# Mutations in a minibinder against a methyltransferase

Target, a methyltransferase: MTVVASKYARKENDLYQTEPWATEAALRHFDLSGLRGWEPAAGNHLVADVIREHGAEVYTSDIVTYDRRHDLICDFLKPHDSVEQFDFIFTNPPYGPQNRDAARFARLALQRCDGWVFILCTMKFDSGKTRTDLFRDNPRFHAKIVLIDRISWEMNGKSGTEDHAWYIWQPTDAADLGSAPARIFWEGRGA

Starting binder: MTEEQRKAKKELGKEFLEKLEKELAKYGLSIYPDFEEEEYEKVEKEFSKLSLEFNKKVREILKK

Predicted structure:
Amino acid sequence: MTVVASKYARKENDLYQTEPWATEAALRHFDLSGLRGWEPAAGNHLVADVIREHGAEVYTSDIVTYDRRHDLICDFLKPHDSVEQFDFIFTNPPYGPQNRDAARFARLALQRCDGWVFILCTMKFDSGKTRTDLFRDNPRFHAKIVLIDRISWEMNGKSGTEDHAWYIWQPTDAADLGSAPARIFWEGRGA
Amino acid sequence: MTEEQRKAKKELGKEFLEKLEKELAKYGLSIYPDFEEEEYEKVEKEFSKLSLEFNKKVREILKK
Repeated sequence: MTVVASKYARKENDLYQTEPWATEAALRHFDLSGLRGWEPAAGNHLVADVIREHGAEVYTSDIVTYDRRHDLICDFLKPHDSVEQFDFIFTNPPYGPQNRDAARFARLALQRCDGWVFILCTMKFDSGKTRTDLFRDNPRFHAKIVLIDRISWEMNGKSGTEDHAWYIWQPTDAADLGSAPARIFWEGRGA
Repeated sequence: MTEEQRKAKKELGKEFLEKLEKELAKYGLSIYPDFEEEEYEKVEKEFSKLSLEFNKKVREILKK
């Protein structure tokens, strides 16, 4: 890899191993059992495995293979052929500077999925003036789940000093699309 | 969604991505980035602008 290679090639510490309790927190409020979803930044499948334990199928992809093989090696942020519609996308994406890669993941996920979209990001993700298209002015934005304990990013995480939340968009055919206020929940490591 | 609404949204999505790519190309940029920090701001602004237009059109499709 050259010095001018993509940020993708220089991201040795970008494997974020999302502790299972964080995914459990989201699933306390949403029943995805019997559905088929996509985790496009699957890493070592920590998020996908929790979802599978809750009765859903999960198609996995990532830009590289770590310790777990994925169904597809691809960069979610690159163009690719039309793929099947999934009932949900559920992921902890790479965030990039000021969460801008997470914003692109969310925008592309909403283009590619008519079902539920779950994005883990830092607490300030929804406070940006350039992100009203994802939140204030997005009829699909449905819920924020505040994680009241900090995630430990063990092997490849930088620090447990950031607060996180799940940001959740509902299906395009939801009955209350654009007419109900978004919901907020608070969840920690315990029940 | 009806099948006709689903089809219309799909075509609108293709148009949105093509328009976004064309607008970013004026600055030598793409939505598929390997770019510097300053370029991130330009991409985010254009993405947000066109995404708002897309959201409005999707809402109109769903009302039919």

Nothing was measured in the laboratory: every structure and every effect described here is a computed prediction.

(1) In silico, Glu37Tyr/Phe54Leu lowered affinity relative to the starting binder, which served as the reference. The binder's second helix gained an aromatic ring in place of an acid and lost one farther along. Neither binder could be placed reliably on the target, so no contact accounted for the loss.

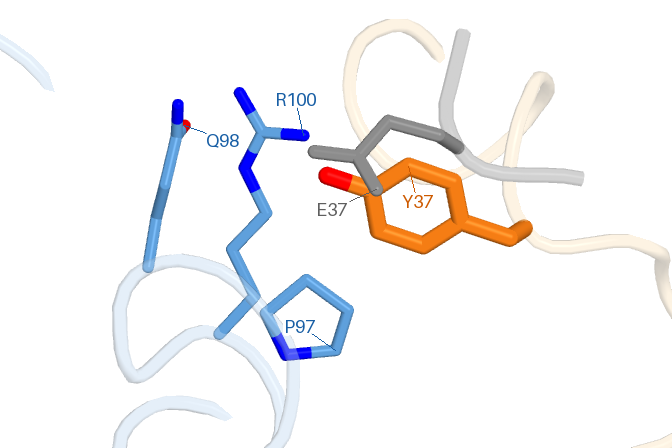
Glu37Tyr, with the old side chain in gray, the new one in orange, and target Pro97, Gln98 and Arg100 in blue. The close-ups each come from a single predicted structure, whose polar contacts are dashed; only those that persist from model to model count as bonds in the text.

(2) Carrying Tyr32Phe/Phe47Ile/Ser51His, the binder was predicted to be weaker than the reference. The loop between its helices lost a hydroxyl, while the second helix traded a phenyl ring for a branched chain and a small serine for histidine. The mode of binding remained uncertain.

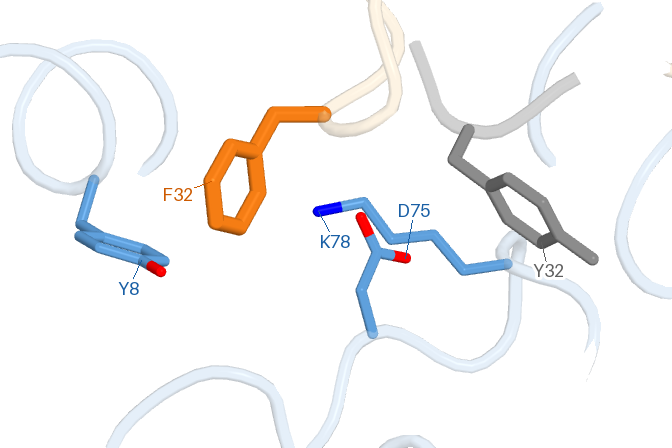
Tyr32Phe with target Tyr8, Asp75 and Lys78, the old binder superimposed on the new pose.

(3) The computed affinity of the Tyr40Gln/Phe54Val mutant came out behind that of the reference. Both mutations removed aromatic surface from the second helix, and valine is generally a poor helix former. Without a dependable complex, effects on folding and recognition could not be separated.

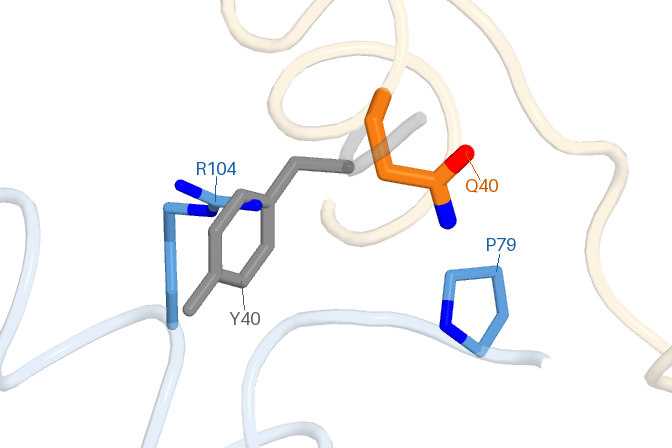
Tyr40Gln with target Pro79 and Arg104, the old binder superimposed on the new pose.

(4) With Glu41Trp/Lys45Ser/Ser48Asp, the modelled complex weakened. These mutations added a bulky indole and redistributed charge over successive turns of the second helix. Whether that face met the target was unclear, and the mutant was set aside.

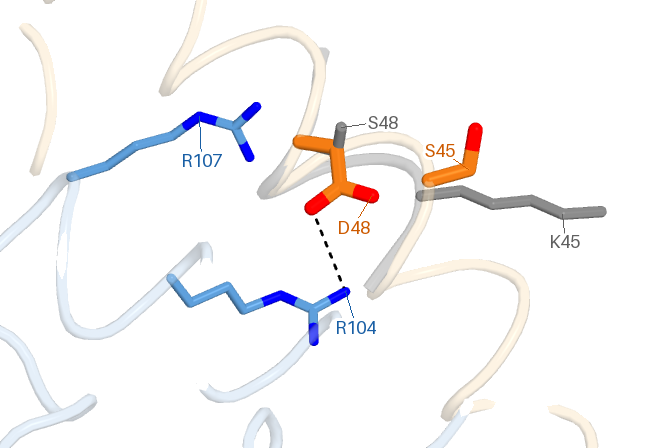
Ser48Asp and Lys45Ser with target Arg104 and Arg107, the old binder superimposed on the new pose.

(5) The binding prediction for Tyr32Trp/Glu44Tyr was a loss. A larger ring entered the binder's loop, and a phenol replaced a carboxylate in its second helix. The extra aromatic surface produced no well-defined docking arrangement.

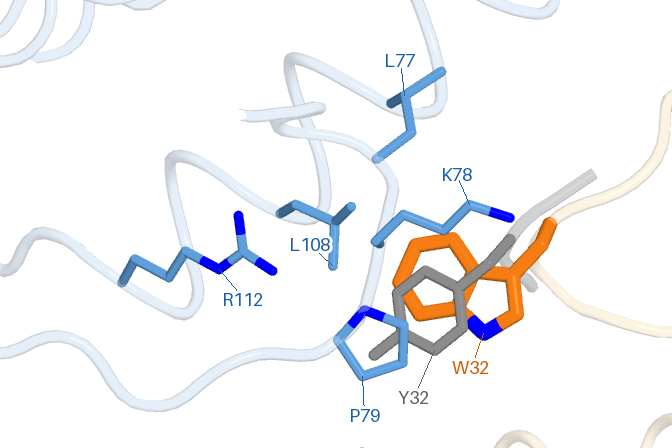
Tyr32Trp with target Leu77, Lys78, Pro79, Leu108 and Arg112.

(6) In silico, Met1Val/Phe16Gln left affinity about where it was. The binder's first residue became shorter and branched, and a hydrophobic ring in the first helix became a polar amide. With the binder's placement unresolved, this said little about either position, and the reference stood.

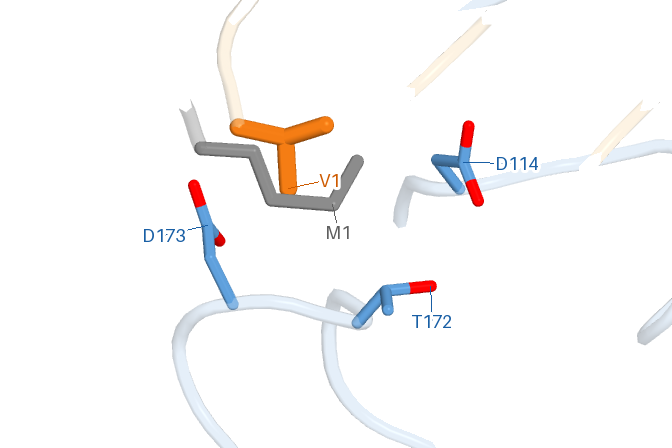
Met1Val with target Asp114, Thr172 and Asp173.

(7) Carrying Lys9Asn/Ile31Leu/Ser48His, the binder was expected to bind much like the reference. The first helix lost a positive charge, the loop exchanged one hydrophobic isomer for another, and the second helix gained an imidazole. No target partners could be assigned, and none of the mutations was kept.

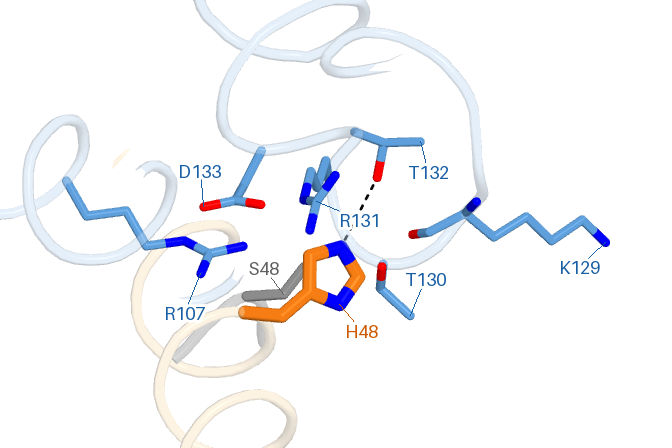
Ser48His with target Arg107 and Lys129 through Asp133.

(8) The predicted affinity of the Asp34Lys/Glu37Ile/Asn55Val mutant fell behind that of the reference. A charge was reversed in the loop, and two polar residues of the second helix became hydrophobic. The binder grew more positive, but its orientation was too uncertain to implicate any particular repulsion.

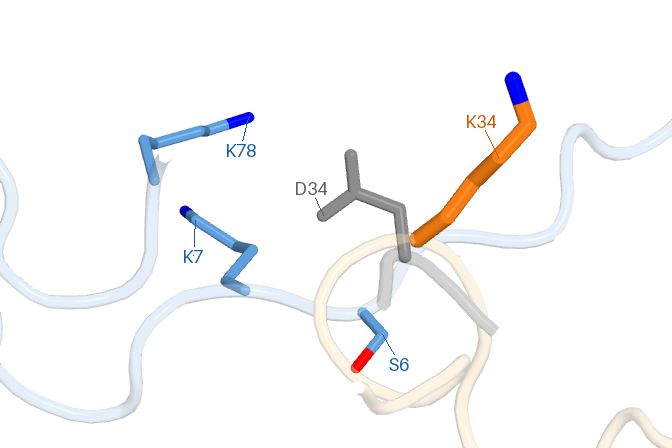
Asp34Lys with target Ser6, Lys7 and Lys78.

(9) With Tyr40Phe/Ser51Asn/Leu62Tyr, the modelled complex weakened. Along the second helix, one ring lost its hydroxyl, a serine became a larger amide, and a phenol appeared near the C terminus. There were no trustworthy contacts to explain the result.

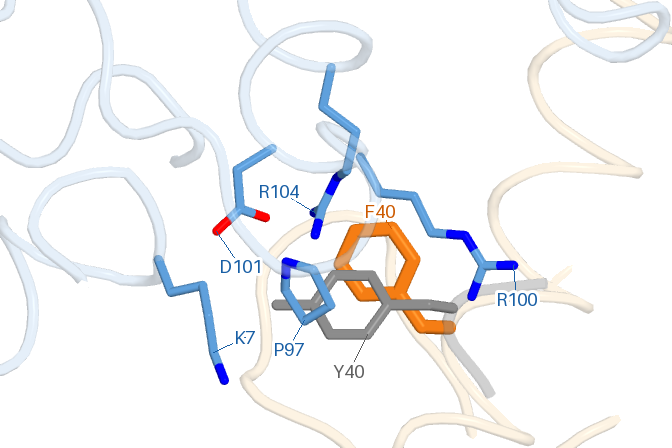
Tyr40Phe with target Lys7, Pro97, Arg100, Asp101 and Arg104.

(10) The computed verdict on Phe16Asn/Ser48Tyr was a loss of binding. The first helix gave up a ring for asparagine, which tends to destabilize helices, and the second acquired a bulky tyrosine. The binding geometry was again undetermined, and the starting binder remained the reference.

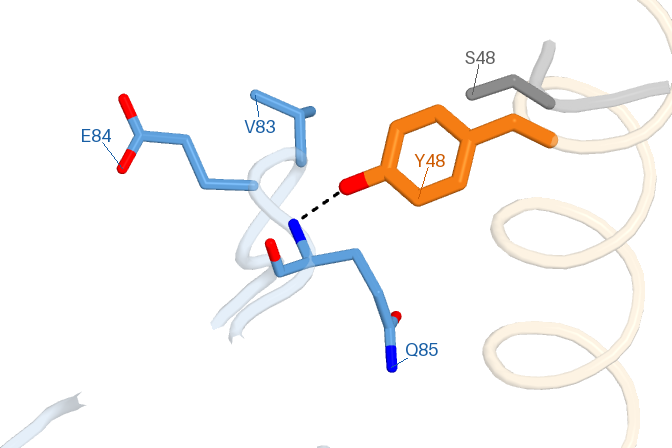
Ser48Tyr with target Val83, Glu84 and Gln85, the old binder superimposed on the new pose.

(11) In silico, Lys9Trp/Ile31Thr raised affinity, and the mutant became the reference. The binder, previously without a reliable placement, now occupied a defined site. Trp9 in its first helix lay against target Gln111, Arg112, Cys113 and Asp114. Thr31 in its loop hydrogen-bonded to target Asp75 and rested against Lys78. An indole offers a broad, rigid surface that lysine lacks, while threonine keeps the branching of isoleucine and adds a hydroxyl suited to a carboxylate. Two separate anchors may have fixed the binder's orientation, although neither mutation was tested alone.

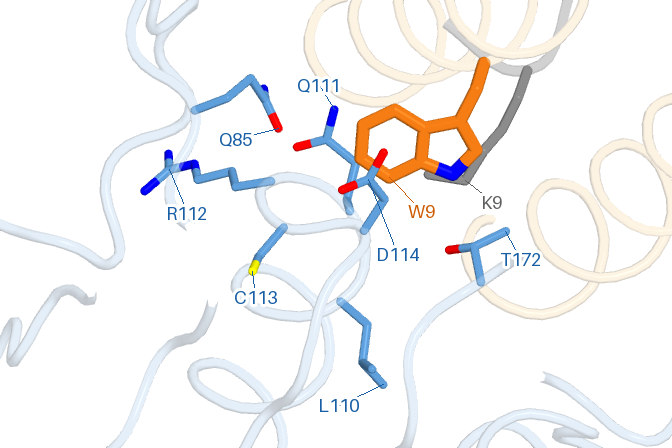
Lys9Trp with target Gln85, Leu110 through Asp114, and Thr172.

(12) Carrying Asp34Met/Leu52Tyr, the binder was predicted to be weaker than the new reference. In the loop, Asp34 had only grazed target Lys7, and Met34 made similarly faint contact with target Tyr8 and Asp101. In the second helix, Tyr52 retained the leucine's contact with target Asp133 and also reached Asp137. Elsewhere, binder Tyr32 lost its packing against target Leu77, and binder Glu41 its salt bridge to target Arg100. These indirect losses may have outweighed the added reach of the tyrosine.

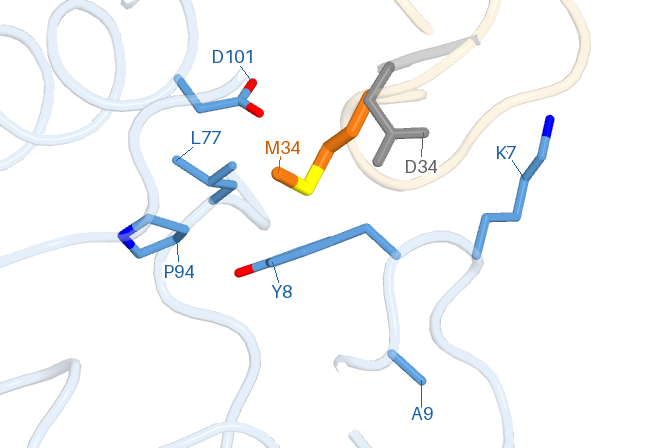
Asp34Met with target Lys7, Tyr8, Leu77, Pro94 and Asp101.

(13) The computed affinity of the Phe16Leu/Glu44Met/Phe54Leu/Asn55Tyr mutant came out far behind that of the reference. Binder Phe16 and Phe54, one from each helix, had both leaned on target Gln111. Binder Glu44 had formed salt bridges with target Arg104 and Arg107, and binder Asn55 a hydrogen bond to the backbone of target Asp133. The mutant could no longer be positioned reliably. Shrinking both aromatic side chains, removing the charge and replacing a compact amide with a ring probably disturbed several attachments at once, though the share of each was unknown.

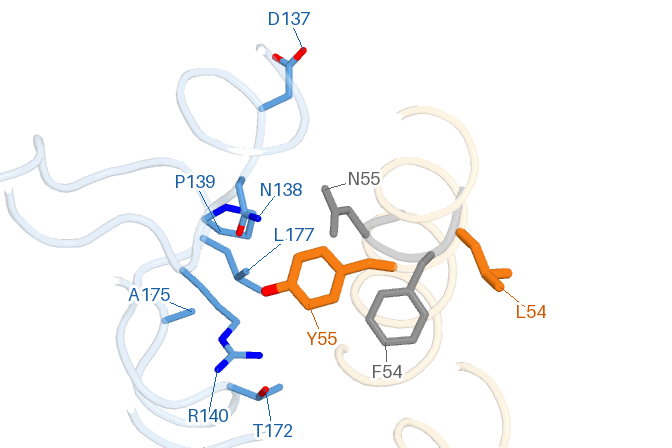
Asn55Tyr and Phe54Leu with target Asp137 through Arg140, Thr172 and Leu177, the mutant superimposed on the reference pose.

(14) Owing to Tyr32Phe/Pro33Tyr/Tyr40Glu/Glu44Asp, the modelled complex strengthened greatly, and all four mutations passed into the reference. In the loop, Pro33 had merely brushed target Lys7 and Arg104, whereas Tyr33 settled against target Tyr8, Ile63, Asp75 and Leu77. Phe32 kept the former tyrosine's contacts with target Leu77 and Arg104. In the second helix, Tyr40 had lain against target Arg100 and Arg104, hydrogen-bonding to the latter; Glu40 formed salt bridges with both. Shortening binder Glu44 to aspartate moved its salt bridges from target Arg104 and Arg107 to Arg100 and Arg104. Binder Glu41 lost its bridge to target Arg100, and binder Met1 its contacts with target Thr172 and Asp173. A ring on a largely hydrophobic patch and paired acids facing the arginines plausibly more than repaid those losses, but the gain belonged to the set as a whole.

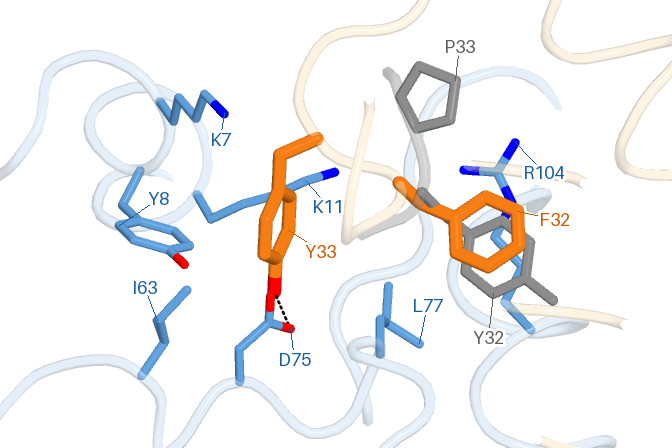
Pro33Tyr and Tyr32Phe with target Lys7, Tyr8, Ile63, Asp75, Leu77 and Arg104.

(15) The binding prediction for Lys10Arg/Phe32Ile was a large loss. In the first helix, Lys10 had no consistent partner, and Arg10 scarcely reached target Gln85. Ile32 still met target Leu77 and Arg104, as Phe32 had. Binder Tyr33 gained a contact with target Asp101, while binder Leu62 lost one with target Thr172. These small shifts hardly explained so large an effect. A flat ring may fit against leucine and arginine better than a branched chain, but the mutation at position 32 was not isolated.

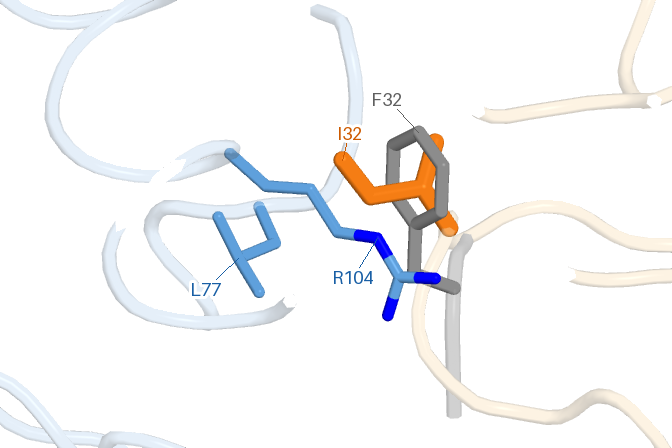
Phe32Ile with target Leu77 and Arg104.

(16) In silico, Phe32Tyr/Ser48Asn lowered affinity sharply. The restored loop tyrosine kept target Leu77 and Arg104 as partners. In the second helix, Asn48 preserved the serine's hydrogen bond to target Asp133 and added one to the backbone of Thr130, while binder Ser51 lost contact with target Arg107. An extra hydrogen bond thus did not ensure a better prediction. The tyrosine hydroxyl may have been poorly accommodated in the remodelled loop, or the larger amide may have nudged the helix; the contacts did not settle the matter.

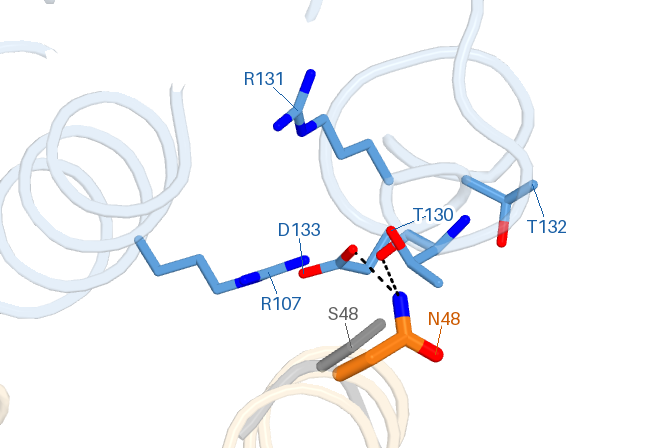
Ser48Asn with target Arg107 and Thr130 through Asp133.

(17) Carrying Lys14Arg/Phe35Val/Arg59Leu, the binder was predicted to be much stronger than the reference, and replaced it. Both helical positions lost contact: Lys14 had skimmed target Asp81 and Gln111, but Arg14 had no lasting partner, and Arg59 had rested on target Pro139, but Leu59 only grazed Pro139 and Leu177. The new interactions lay in the loop. Where Phe35 had made no stable contact, Val35 hydrogen-bonded through its backbone to target Lys7. The backbone of binder Phe32 also gained hydrogen bonds to target Arg104 and to the backbone of target Leu77. The smaller valine may have let the loop seat more closely, although contributions from the other two mutations could not be excluded.

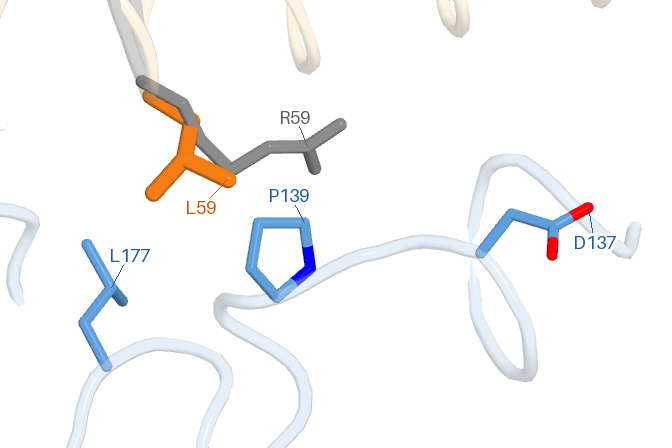
Arg59Leu with target Asp137, Pro139 and Leu177.

(18) The computed affinity of the Thr31Phe/Tyr33Ile/Leu52Lys mutant trailed that of the reference. Phe31 lay against target Lys78 and Pro79 but could not supply the threonine's hydrogen bond to Asp75. Ile33 touched only target Lys78, leaving the patch of Tyr8, Ile63, Asp75, Leu77 and Pro94 that the tyrosine had covered. Lys52 kept the leucine's contact with target Asp133 and hydrogen-bonded to Thr132. Binder Ser30 gained a hydrogen bond to target Lys78, and binder Val58 and Leu59 gained packing with target Thr172 and Pro139, respectively. In the first helix, however, Leu17 parted from target Gln111, and Leu20 and Glu21 from target Pro79. The scattered gains apparently did not make up for the contacts lost by the loop and first helix.

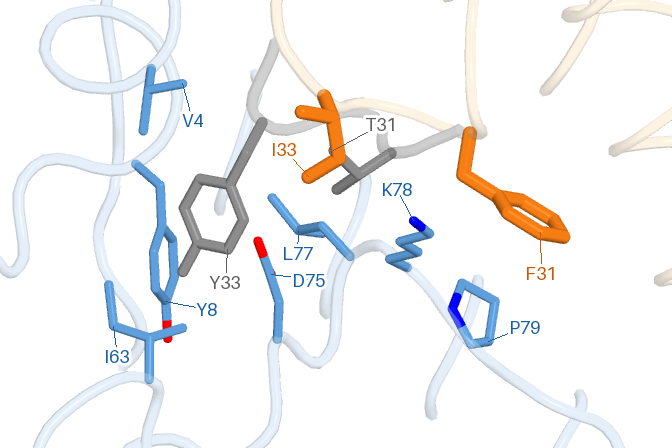
Tyr33Ile and Thr31Phe with target Tyr8, Ile63, Asp75, Leu77, Lys78 and Pro79.

The best design overall was mutant 17, which differed from the start by Lys9Trp/Lys14Arg/Ile31Thr/Tyr32Phe/Pro33Tyr/Phe35Val/Tyr40Glu/Glu44Asp/Arg59Leu. It was predicted to bind far better than the starting binder, through a confidently modelled interface.

Final binder: MTEEQRKAWKELGREFLEKLEKELAKYGLSTFYDVEEEEEEKVDKEFSKLSLEFNKKVLEILKK

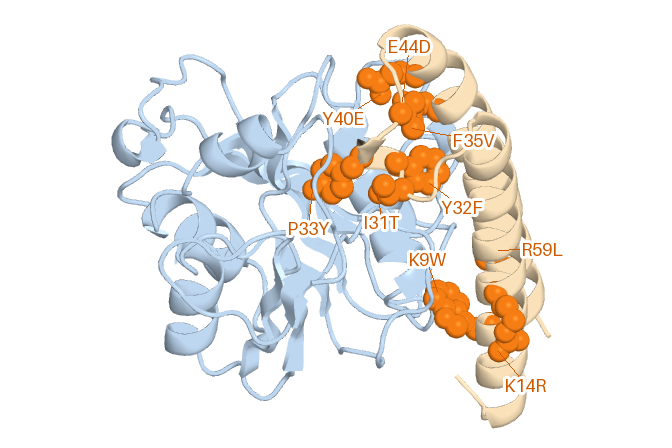
The whole final complex, with the target in pale blue, the binder in pale orange and side chains that differ from the start as orange spheres.

For this target, the predictions favored a binder whose central loop engaged through both side chains and backbone. That meant a small hydroxyl-bearing residue at position 31 for target Asp75, phenylalanine at 32 against target Leu77 and Arg104, and tyrosine at 33 on the patch around target Tyr8 and Ile63. Target Lys7 was held by the backbone of binder Asp34 and Val35 and by a salt bridge from Glu36.

In the first helix, they favored a large aromatic at position 9 near target Gln111 and Asp114, with binder Arg6 pairing with that aspartate. Hydrophobic residues at 17, 20 and 24 covered target Pro79, and phenylalanines at 16 and, from the second helix, 54 met target Gln111. The second helix also supplied acids at 40 and 44 for target Arg100 and Arg104, a ring at 47 against target Arg104, Arg107 and Leu108, and compact polar residues at 51 and 55 for hydrogen bonds to target Asp133.

The predictions disfavored mutants that replaced the loop's Thr31, Phe32 or Tyr33, put tyrosine or lysine at binder position 52, or removed the rings at 16 and 54 along with the acid at 44 and the amide at 55. Because every mutant carried several mutations, these preferences rest on combinations and are less certain for any single position.